Shaping a nanobody against a DUF721 protein

A tryptophan stands out on the helical surface considered here, a large aromatic ring in the company of leucines, a phenylalanine and several charged side chains. The surface belongs to the target, a DUF721 domain-containing protein from unclassified Candidatus Latescibacteria, and the binder is a nanobody. Every structure and outcome below is a prediction, with no measured affinity behind it.

Target sequence: MRESKGHPSSISELLRELISDLGIEKRLAETRVCQIWKEVVGEGLSRETAVVSIKRGRLFVKVRTPSWRNELTFLRSQIISKLNRRVGKKVVREIVFL

Starting nanobody: QVQLVESGGGLVQAGGSLRLSCTASGRTFSDLTMAWFRQAPGKERDRVSAITSNGAYTWYHDSVKGRFTISRDNAKNTVYLQMNSLKPEDTAVYYCAASDAVLIDTPADAAYWGQGTQVTVSS

Modelled complex:
Amino acid sequence: MRESKGHPSSISELLRELISDLGIEKRLAETRVCQIWKEVVGEGLSRETAVVSIKRGRLFVKVRTPSWRNELTFLRSQIISKLNRRVGKKVVREIVFL
Amino acid sequence: QVQLVESGGGLVQAGGSLRLSCTASGRTFSDLTMAWFRQAPGKERDRVSAITSNGAYTWYHDSVKGRFTISRDNAKNTVYLQMNSLKPEDTAVYYCAASDAVLIDTPADAAYWGQGTQVTVSS
């Protein structure tokens, strides 16, 4: 009977819902990292920086002036530690300042 | 809640030295970034120096580089500012500041402030 075959389309629906949920969860995590960035670097530095993206644990951050890029490089490990602590798991492994 | 208490200010002649201390109570000091600010009469509060929670990164205003040294002792919950070769333009109220952020860049970044200690450098 086609009841099981109708369920392949139902199984496909469940797989699409799972994939959509995973995509939403990824986007929510990326949004959370952007919010946490401001909290971790503080108000002043948040105006000098912009989180671009996070890919495979690499956080890409645009920095408005070269002097701040140098300063943030010295702070990199502490920024990573504070970001991951606030997320509650190791999400960021490295930061690339653009 | 964190309370910050500064000490070590006073009157000193130009060329002299002072060591400021700031002791924190109320929560884990080793998680806090610390900074010193100063405010001369009629001026805004300016950042003098800052130190990360683990002490690995320090920052100094150009006007004090080579003369001032920030340090911290997490066992005593204390941050220090050693001020050498003092000049009359160093005269100000010095404030201790603390934050959960990785760096204190402006006064708005500070979550906690001490009441300040006066430093007066006579010529």

Numbering runs sequentially along each chain and follows no antibody scheme. In the starting model, the binder's CDR3 loop sets Val102 among the target's Val40, Val41, Gln78, Ile79 and Lys82, with a backbone-to-backbone hydrogen bond to Val40. In the same loop, Leu103 and Asp105 meet the target's tryptophan, Trp68, and Asp109 hydrogen bonds to the target backbone at Glu43 and Gly44. CDR2 contributes Thr52 and Tyr57, while Asp31 of CDR1 forms a salt bridge with target Arg85. Each mutant of the nanobody is built on the running best, initially this design, and compared with it.

Glutamate in place of Asp100 is computed to be neutral. Both residues make a backbone hydrogen bond to target Lys82, and the longer glutamate also reaches target Arg86 to form a salt bridge. The attraction may do little more than repay the cost of taking water from the charges. The starting design remains the running best.

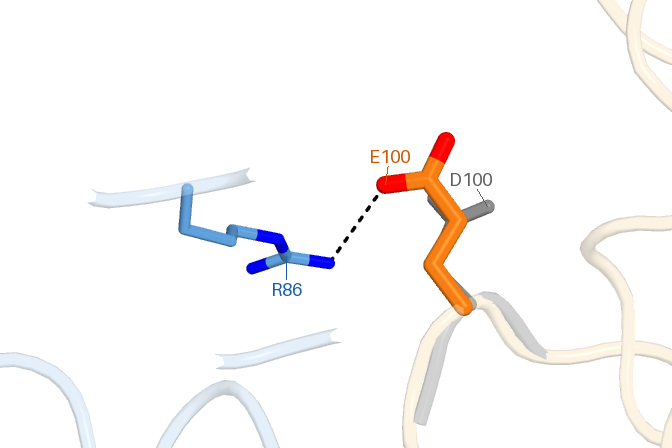
Glutamate (orange) in place of the binder's Asp100 (gray), with target Arg86 (blue). Here and below, any dashes link polar atoms that lie close in one sampled model; the text counts only contacts that most of the models share.

Serine in place of Thr52 makes no appreciable computed difference and is not kept. Threonine rests against target Gln78 and hydrogen bonds to it, whereas serine only grazes Gln78 and the target's Leu75. The threonine's contacts therefore seem dispensable.

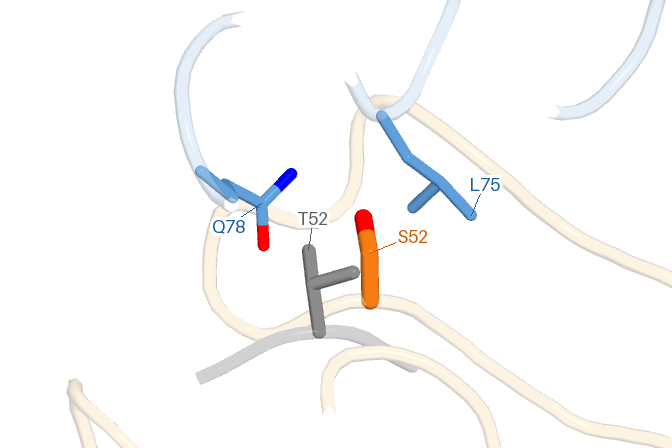
Serine in place of Thr52, with target Leu75 and Gln78.

With threonine in place of Ser53, the computed result is again neutral, and serine stays. A faint contact with target Gln78 gives way to a faint one with target Lys82, so little changes at the interface.

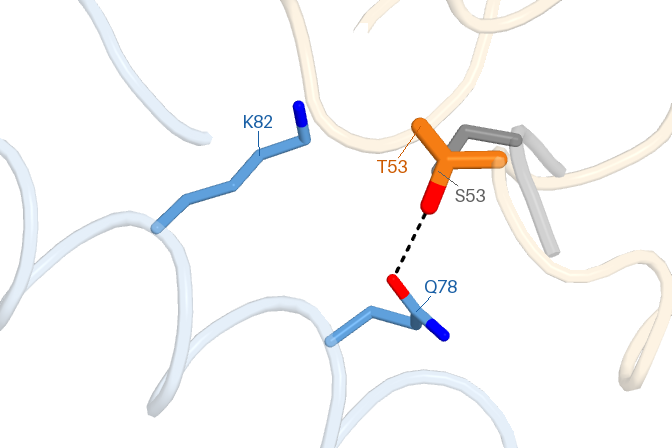
Threonine in place of Ser53, with target Gln78 and Lys82.

Phenylalanine in place of Val102 is computed to be strongly unfavorable. Valine nestles in a largely hydrophobic hollow between the target's helices, but the mutant cannot be placed reliably on the target, so it offers no contacts to read. A reasonable inference is that the ring is too large for the hollow. Valine is retained.

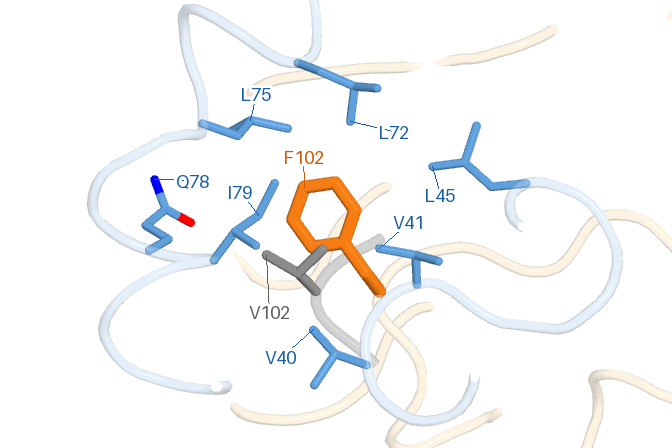
Phenylalanine in place of Val102, with target residues including Val40, Val41, Leu75 and Ile79.

Histidine in place of Tyr57, together with isoleucine in place of Thr106, is computed to be favorable, and both enter the running best. Tyrosine hydrogen bonds to target Glu71 and lies against target Phe74 and Leu75. Histidine keeps only the Phe74 contact, but the binder's Trp59 takes over the other partners. At position 106, threonine has no consistent partner, while isoleucine covers target Gly44, where the absence of a side chain lets a nonpolar group approach the helix closely. This mutant cannot tell us which mutation supplies the gain.

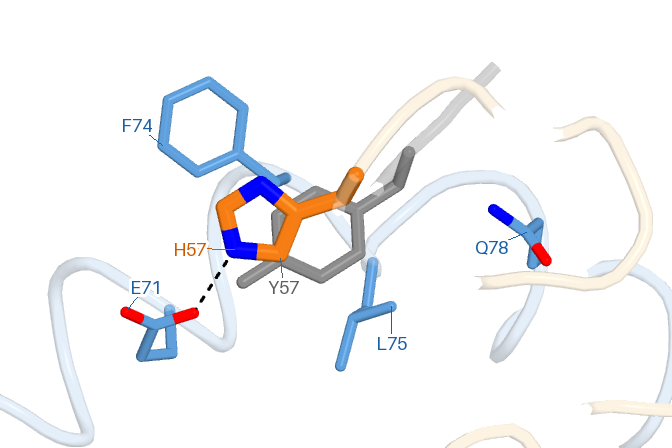
Histidine in place of Tyr57, with target Glu71, Phe74, Leu75 and Gln78.

Leucines in place of both Thr52 and Asn54 are computed to be unfavorable and are dropped. In the running best these positions only brush the target. Both leucines press against target Gln78, and Leu52 also meets target Leu75. More contact is not necessarily better contact: the leucines may crowd the loop or screen the glutamine's amide without offering it a hydrogen bond, though their separate effects are unknown.

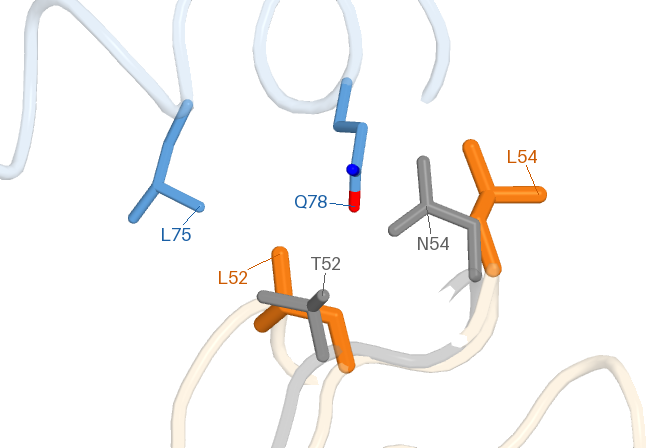
Leucines in place of Thr52 and Asn54, with target Leu75 and Gln78.

A mutant with asparagine in place of Thr52 and glutamate in place of Asp100 is computed to be favorable and becomes the running best. Asparagine keeps a light touch on target Gln78 and gives up threonine's on target Leu75. Glutamate preserves the backbone bond to target Lys82 and adds the salt bridge with target Arg86. Since that bridge brought no benefit alone in the starting design, the contacts do not readily explain the improvement, which belongs to the pair.

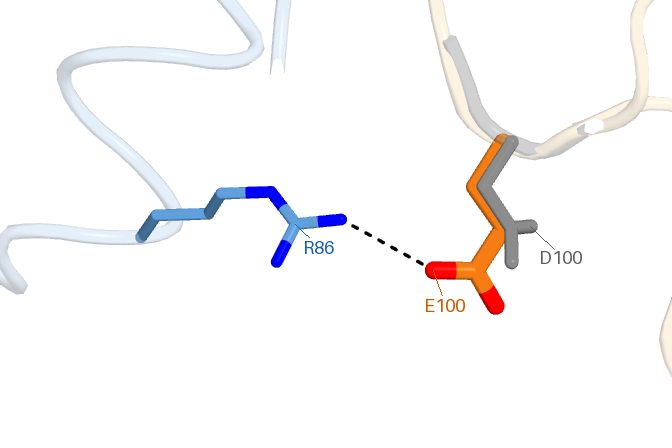
Glutamate in place of Asp100, with target Arg86.

Proline in place of Glu100 is computed to be neither favorable nor unfavorable, so glutamate stays. The backbone hydrogen bond to target Lys82 survives, while the salt bridge with target Arg86 disappears. Here is a further sign that this charge pair is worth little.

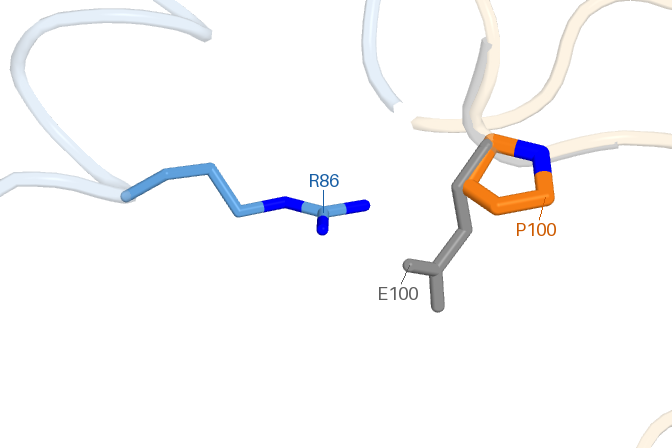
Proline in place of Glu100, with target Arg86.

Combining phenylalanine in place of Val102 with threonine in place of Ile106 is computed to be highly unfavorable, and neither is kept. The running best has valine in its hollow and isoleucine over target Gly44, whereas the mutant yields no trustworthy arrangement of the complex. Phenylalanine alone had the same effect earlier, making it the likely cause and obscuring any effect of the threonine.

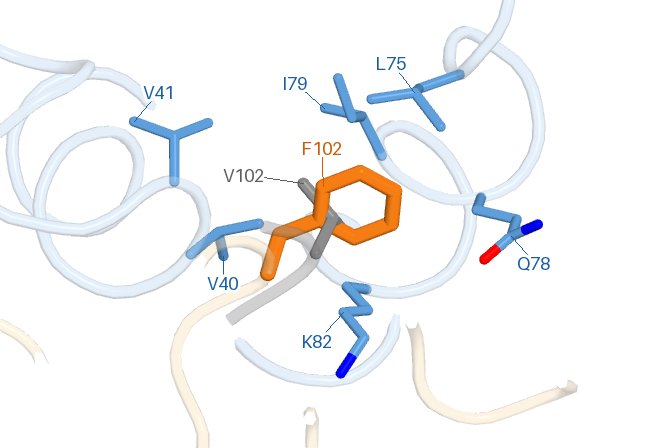
Phenylalanine in place of Val102, with target Val40, Val41, Leu75, Gln78, Ile79 and Lys82.

Threonine in place of Asp105 is computed to be favorable and is carried forward. Aspartate lies against target Trp68, and threonine holds that contact while adding target Leu45. An uncharged side chain with a methyl group plausibly suits this hydrophobic patch better than a carboxylate, which prefers water. Other binder residues adjust: His57 and Leu103 settle against target Leu75, Leu103 leaves Trp68, and Trp59 lets go of target Glu71 and Leu75.

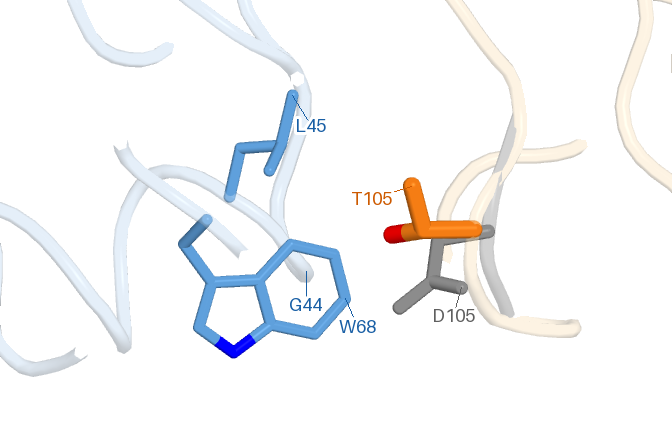
Threonine in place of Asp105, with target Gly44, Leu45 and Trp68.

For glycine in place of Ala56, the computed effect is negligible, and the running best stands. Alanine only skims target Phe74, and glycine has no lasting contact, so the methyl group appears to contribute little.

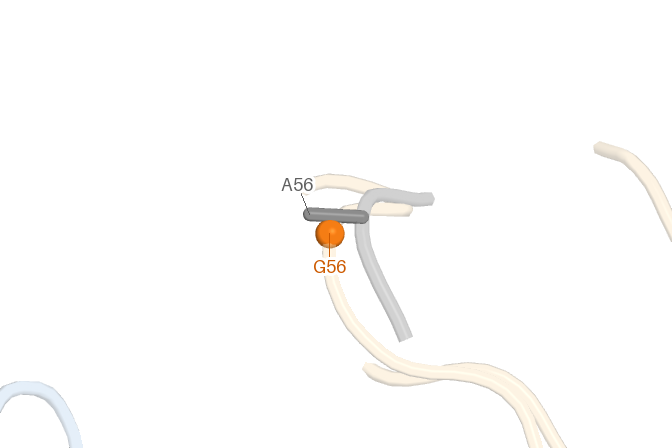
Glycine in place of Ala56, with no target residue near enough to be drawn.

Glycine in place of Asn52, paired with phenylalanine in place of Val102, is computed to be strongly unfavorable and is discarded. Glycine loses asparagine's slight contacts with target Leu75 and Gln78. Phenylalanine keeps the backbone bond to target Val40 and touches much of the hollow, though no longer target Val41. Meanwhile the binder's His57, Glu100 and Leu103 lose their contacts with target Phe74, Arg86 and Leu75, respectively. The ring may fit only by displacing the rest of the binder, although glycine could share the blame.

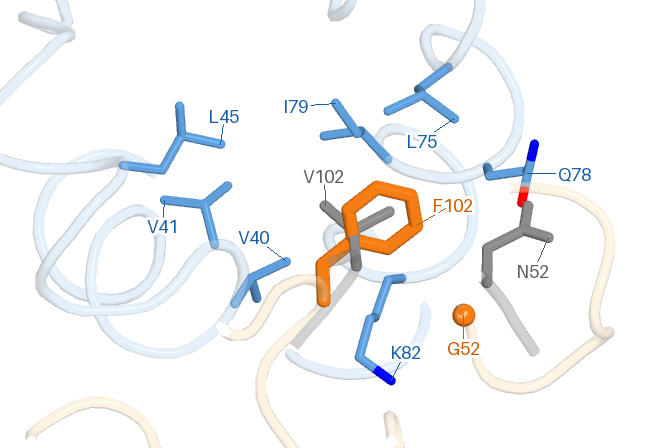
Phenylalanine in place of Val102 and glycine in place of Asn52, with target residues including Val40, Leu75, Gln78 and Ile79.

Arginine in place of Asn52 is computed to be unfavorable by a wide margin, so asparagine remains. Where asparagine hardly reaches the target, arginine hydrogen bonds to the backbone of target Phe74 and leans on Leu75. The binder's Val102 gains contact with target Val40, but its His57 loses target Leu75 and its Thr105 loses target Leu45. The long, charged side chain seems to make room for itself at the expense of hydrophobic contacts elsewhere.

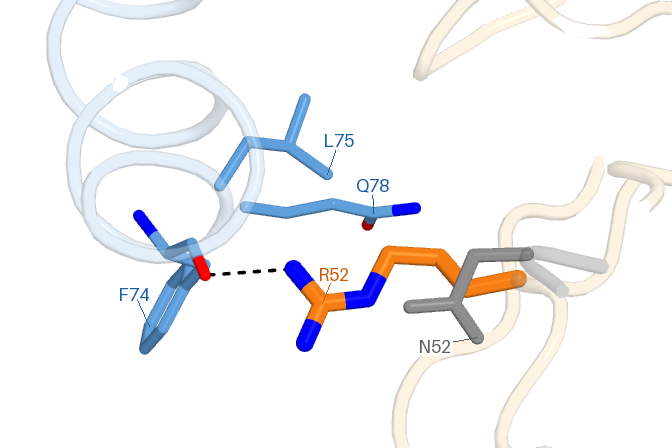
Arginine in place of Asn52, with target Phe74, Leu75 and Gln78.

Putting asparagine in place of Asp109 is computed to be very unfavorable, and aspartate is kept. Aspartate sits against target Gly42 and hydrogen bonds to the backbone of Glu43 and Gly44, while asparagine makes only glancing contact with them. A target helix begins here, and the first turn of a helix exposes backbone NH groups with partial positive charge. A carboxylate probably caps that end far better than a neutral amide of similar shape.

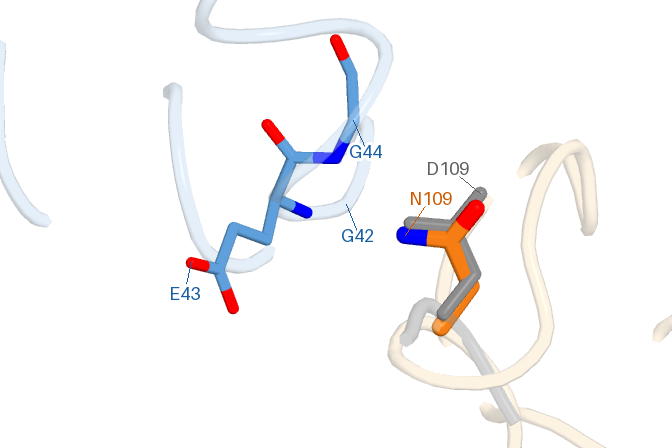
Asparagine in place of Asp109, with target Gly42, Glu43 and Gly44.

Tryptophan in place of Val102 is computed to be strongly unfavorable and is set aside. It retains the backbone bond to target Val40 and extends as far as target Leu45 and Leu72. The binder's Trp59 regains target Glu71, and its Leu103 regains target Trp68. However, binder His57 parts from target Glu71 and Phe74, and binder Glu100 loses its salt bridge. As with phenylalanine, extra bulk appears to unseat the surrounding interface.

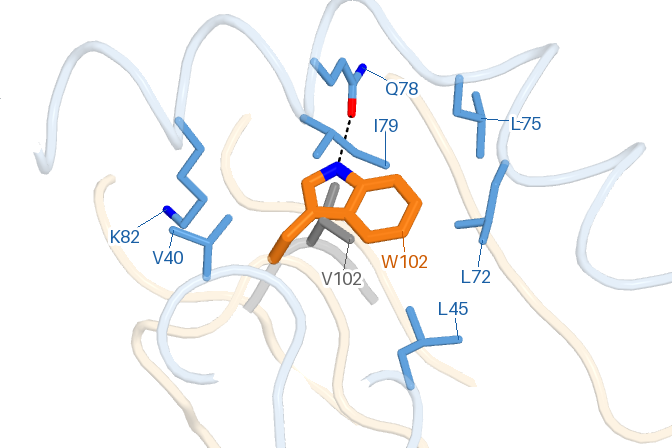
Tryptophan in place of Val102, with target residues including Val40, Leu45, Leu72 and Ile79.

With phenylalanine in place of Asn52, the computed outcome is unfavorable, and the running best is unchanged. The ring turns marginal contacts with target Leu75 and Gln78 into close ones, and binder Leu103 gains target Leu45. Yet binder His57 loses Leu75, just as it does with arginine here, suggesting that large residues at position 52 compete with position 57 for space.

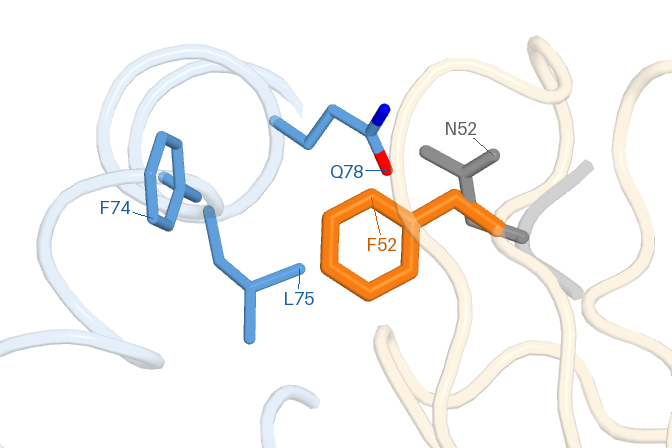
Phenylalanine in place of Asn52, with target Phe74, Leu75 and Gln78.

Tyrosine in place of His57, a return to the starting residue, is computed to be favorable and joins the running best. By this stage histidine hydrogen bonds to target Glu71 and contacts target Phe74 and Leu75. Tyrosine does all this and also lies along Glu71, so its larger ring probably covers the patch more fully. This hints that the binder's Ile106 drove the earlier joint gain, although the background has since changed.

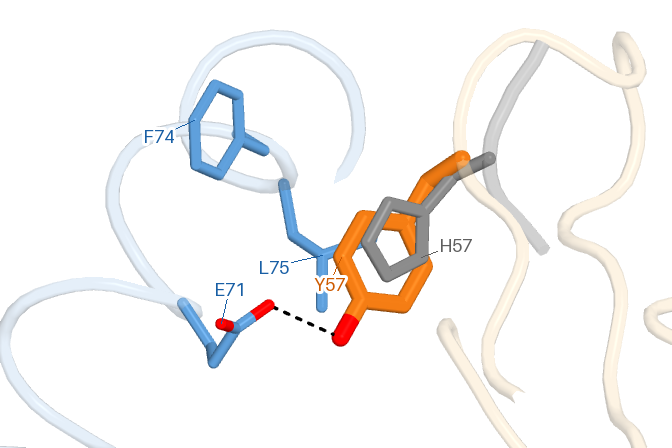
Tyrosine in place of His57, with target Glu71, Phe74 and Leu75.

Aspartate in place of Asn54, along with asparagine in place of Ile106, is computed to be unfavorable, and neither is adopted. Aspartate converts a slight contact with target Gln78 into a hydrogen bond. Asparagine, however, only brushes target Gly44 and Arg47, where isoleucine fits snugly against target Glu43 and Gly44, and binder Val102 loses contact with target Lys82. The lost packing may outweigh the new bond, but neither mutation is tested alone.

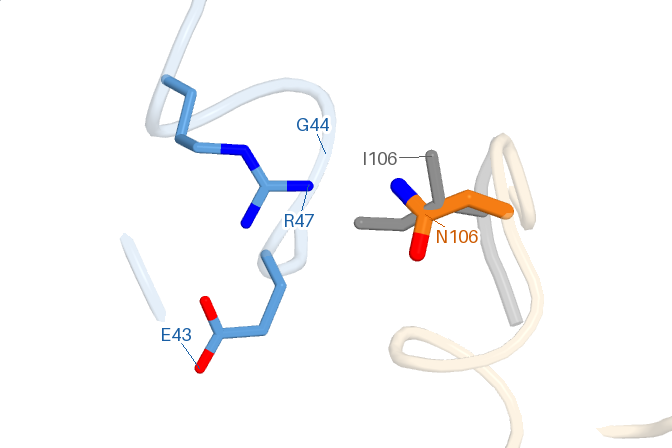
Asparagine in place of Ile106, with target Glu43, Gly44 and Arg47.

The best design overall has asparagine in place of Thr52, glutamate in place of Asp100, threonine in place of Asp105 and isoleucine in place of Thr106, with Tyr57 restored. It is computed to be far more favorable than the start.

Final nanobody: QVQLVESGGGLVQAGGSLRLSCTASGRTFSDLTMAWFRQAPGKERDRVSAINSNGAYTWYHDSVKGRFTISRDNAKNTVYLQMNSLKPEDTAVYYCAASEAVLITIPADAAYWGQGTQVTVSS

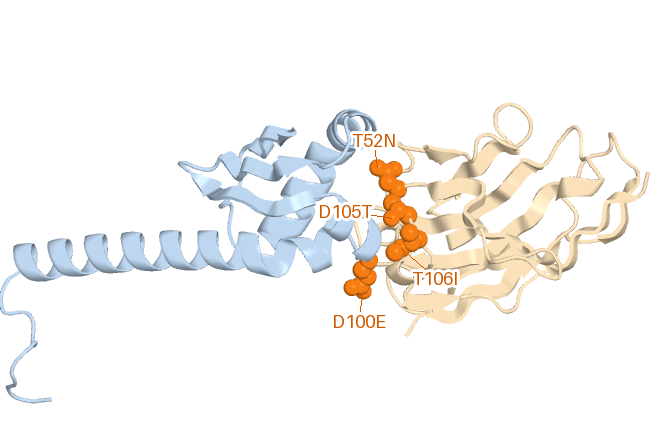
The final complex, with the target in pale blue, the binder in pale orange and the side chains that differ from the start as orange spheres.

Against this target, the predictions favor a binder anchored through CDR3. Position 102 calls for a compact hydrophobic residue, valine, seated among target Val41, Leu75 and Ile79 with its backbone bonded to Val40. Position 109 calls for aspartate at the start of the target helix, by Glu43 and Gly44. Between these anchors, the favored design puts Leu103 against target Leu75, a small uncharged threonine at 105 against target Leu45 and Trp68, and, on less direct evidence, isoleucine at 106 over target Gly44. In CDR2, the predictions prefer tyrosine at 57 across target Glu71, Phe74 and Leu75, and a small polar residue at 52. In the final model, the binder's Asn52 and Ser53 both hydrogen bond to target Gln78.

Binder positions 53, 56 and 100 tolerate the mutations tried, and a salt bridge to target Arg86 adds little predicted affinity by itself. The predictions argue against aromatic rings at 102, bulky side chains at 52 and loss of the charge at 109. They favor side chains sized to their sites, which leave the neighboring contacts in place.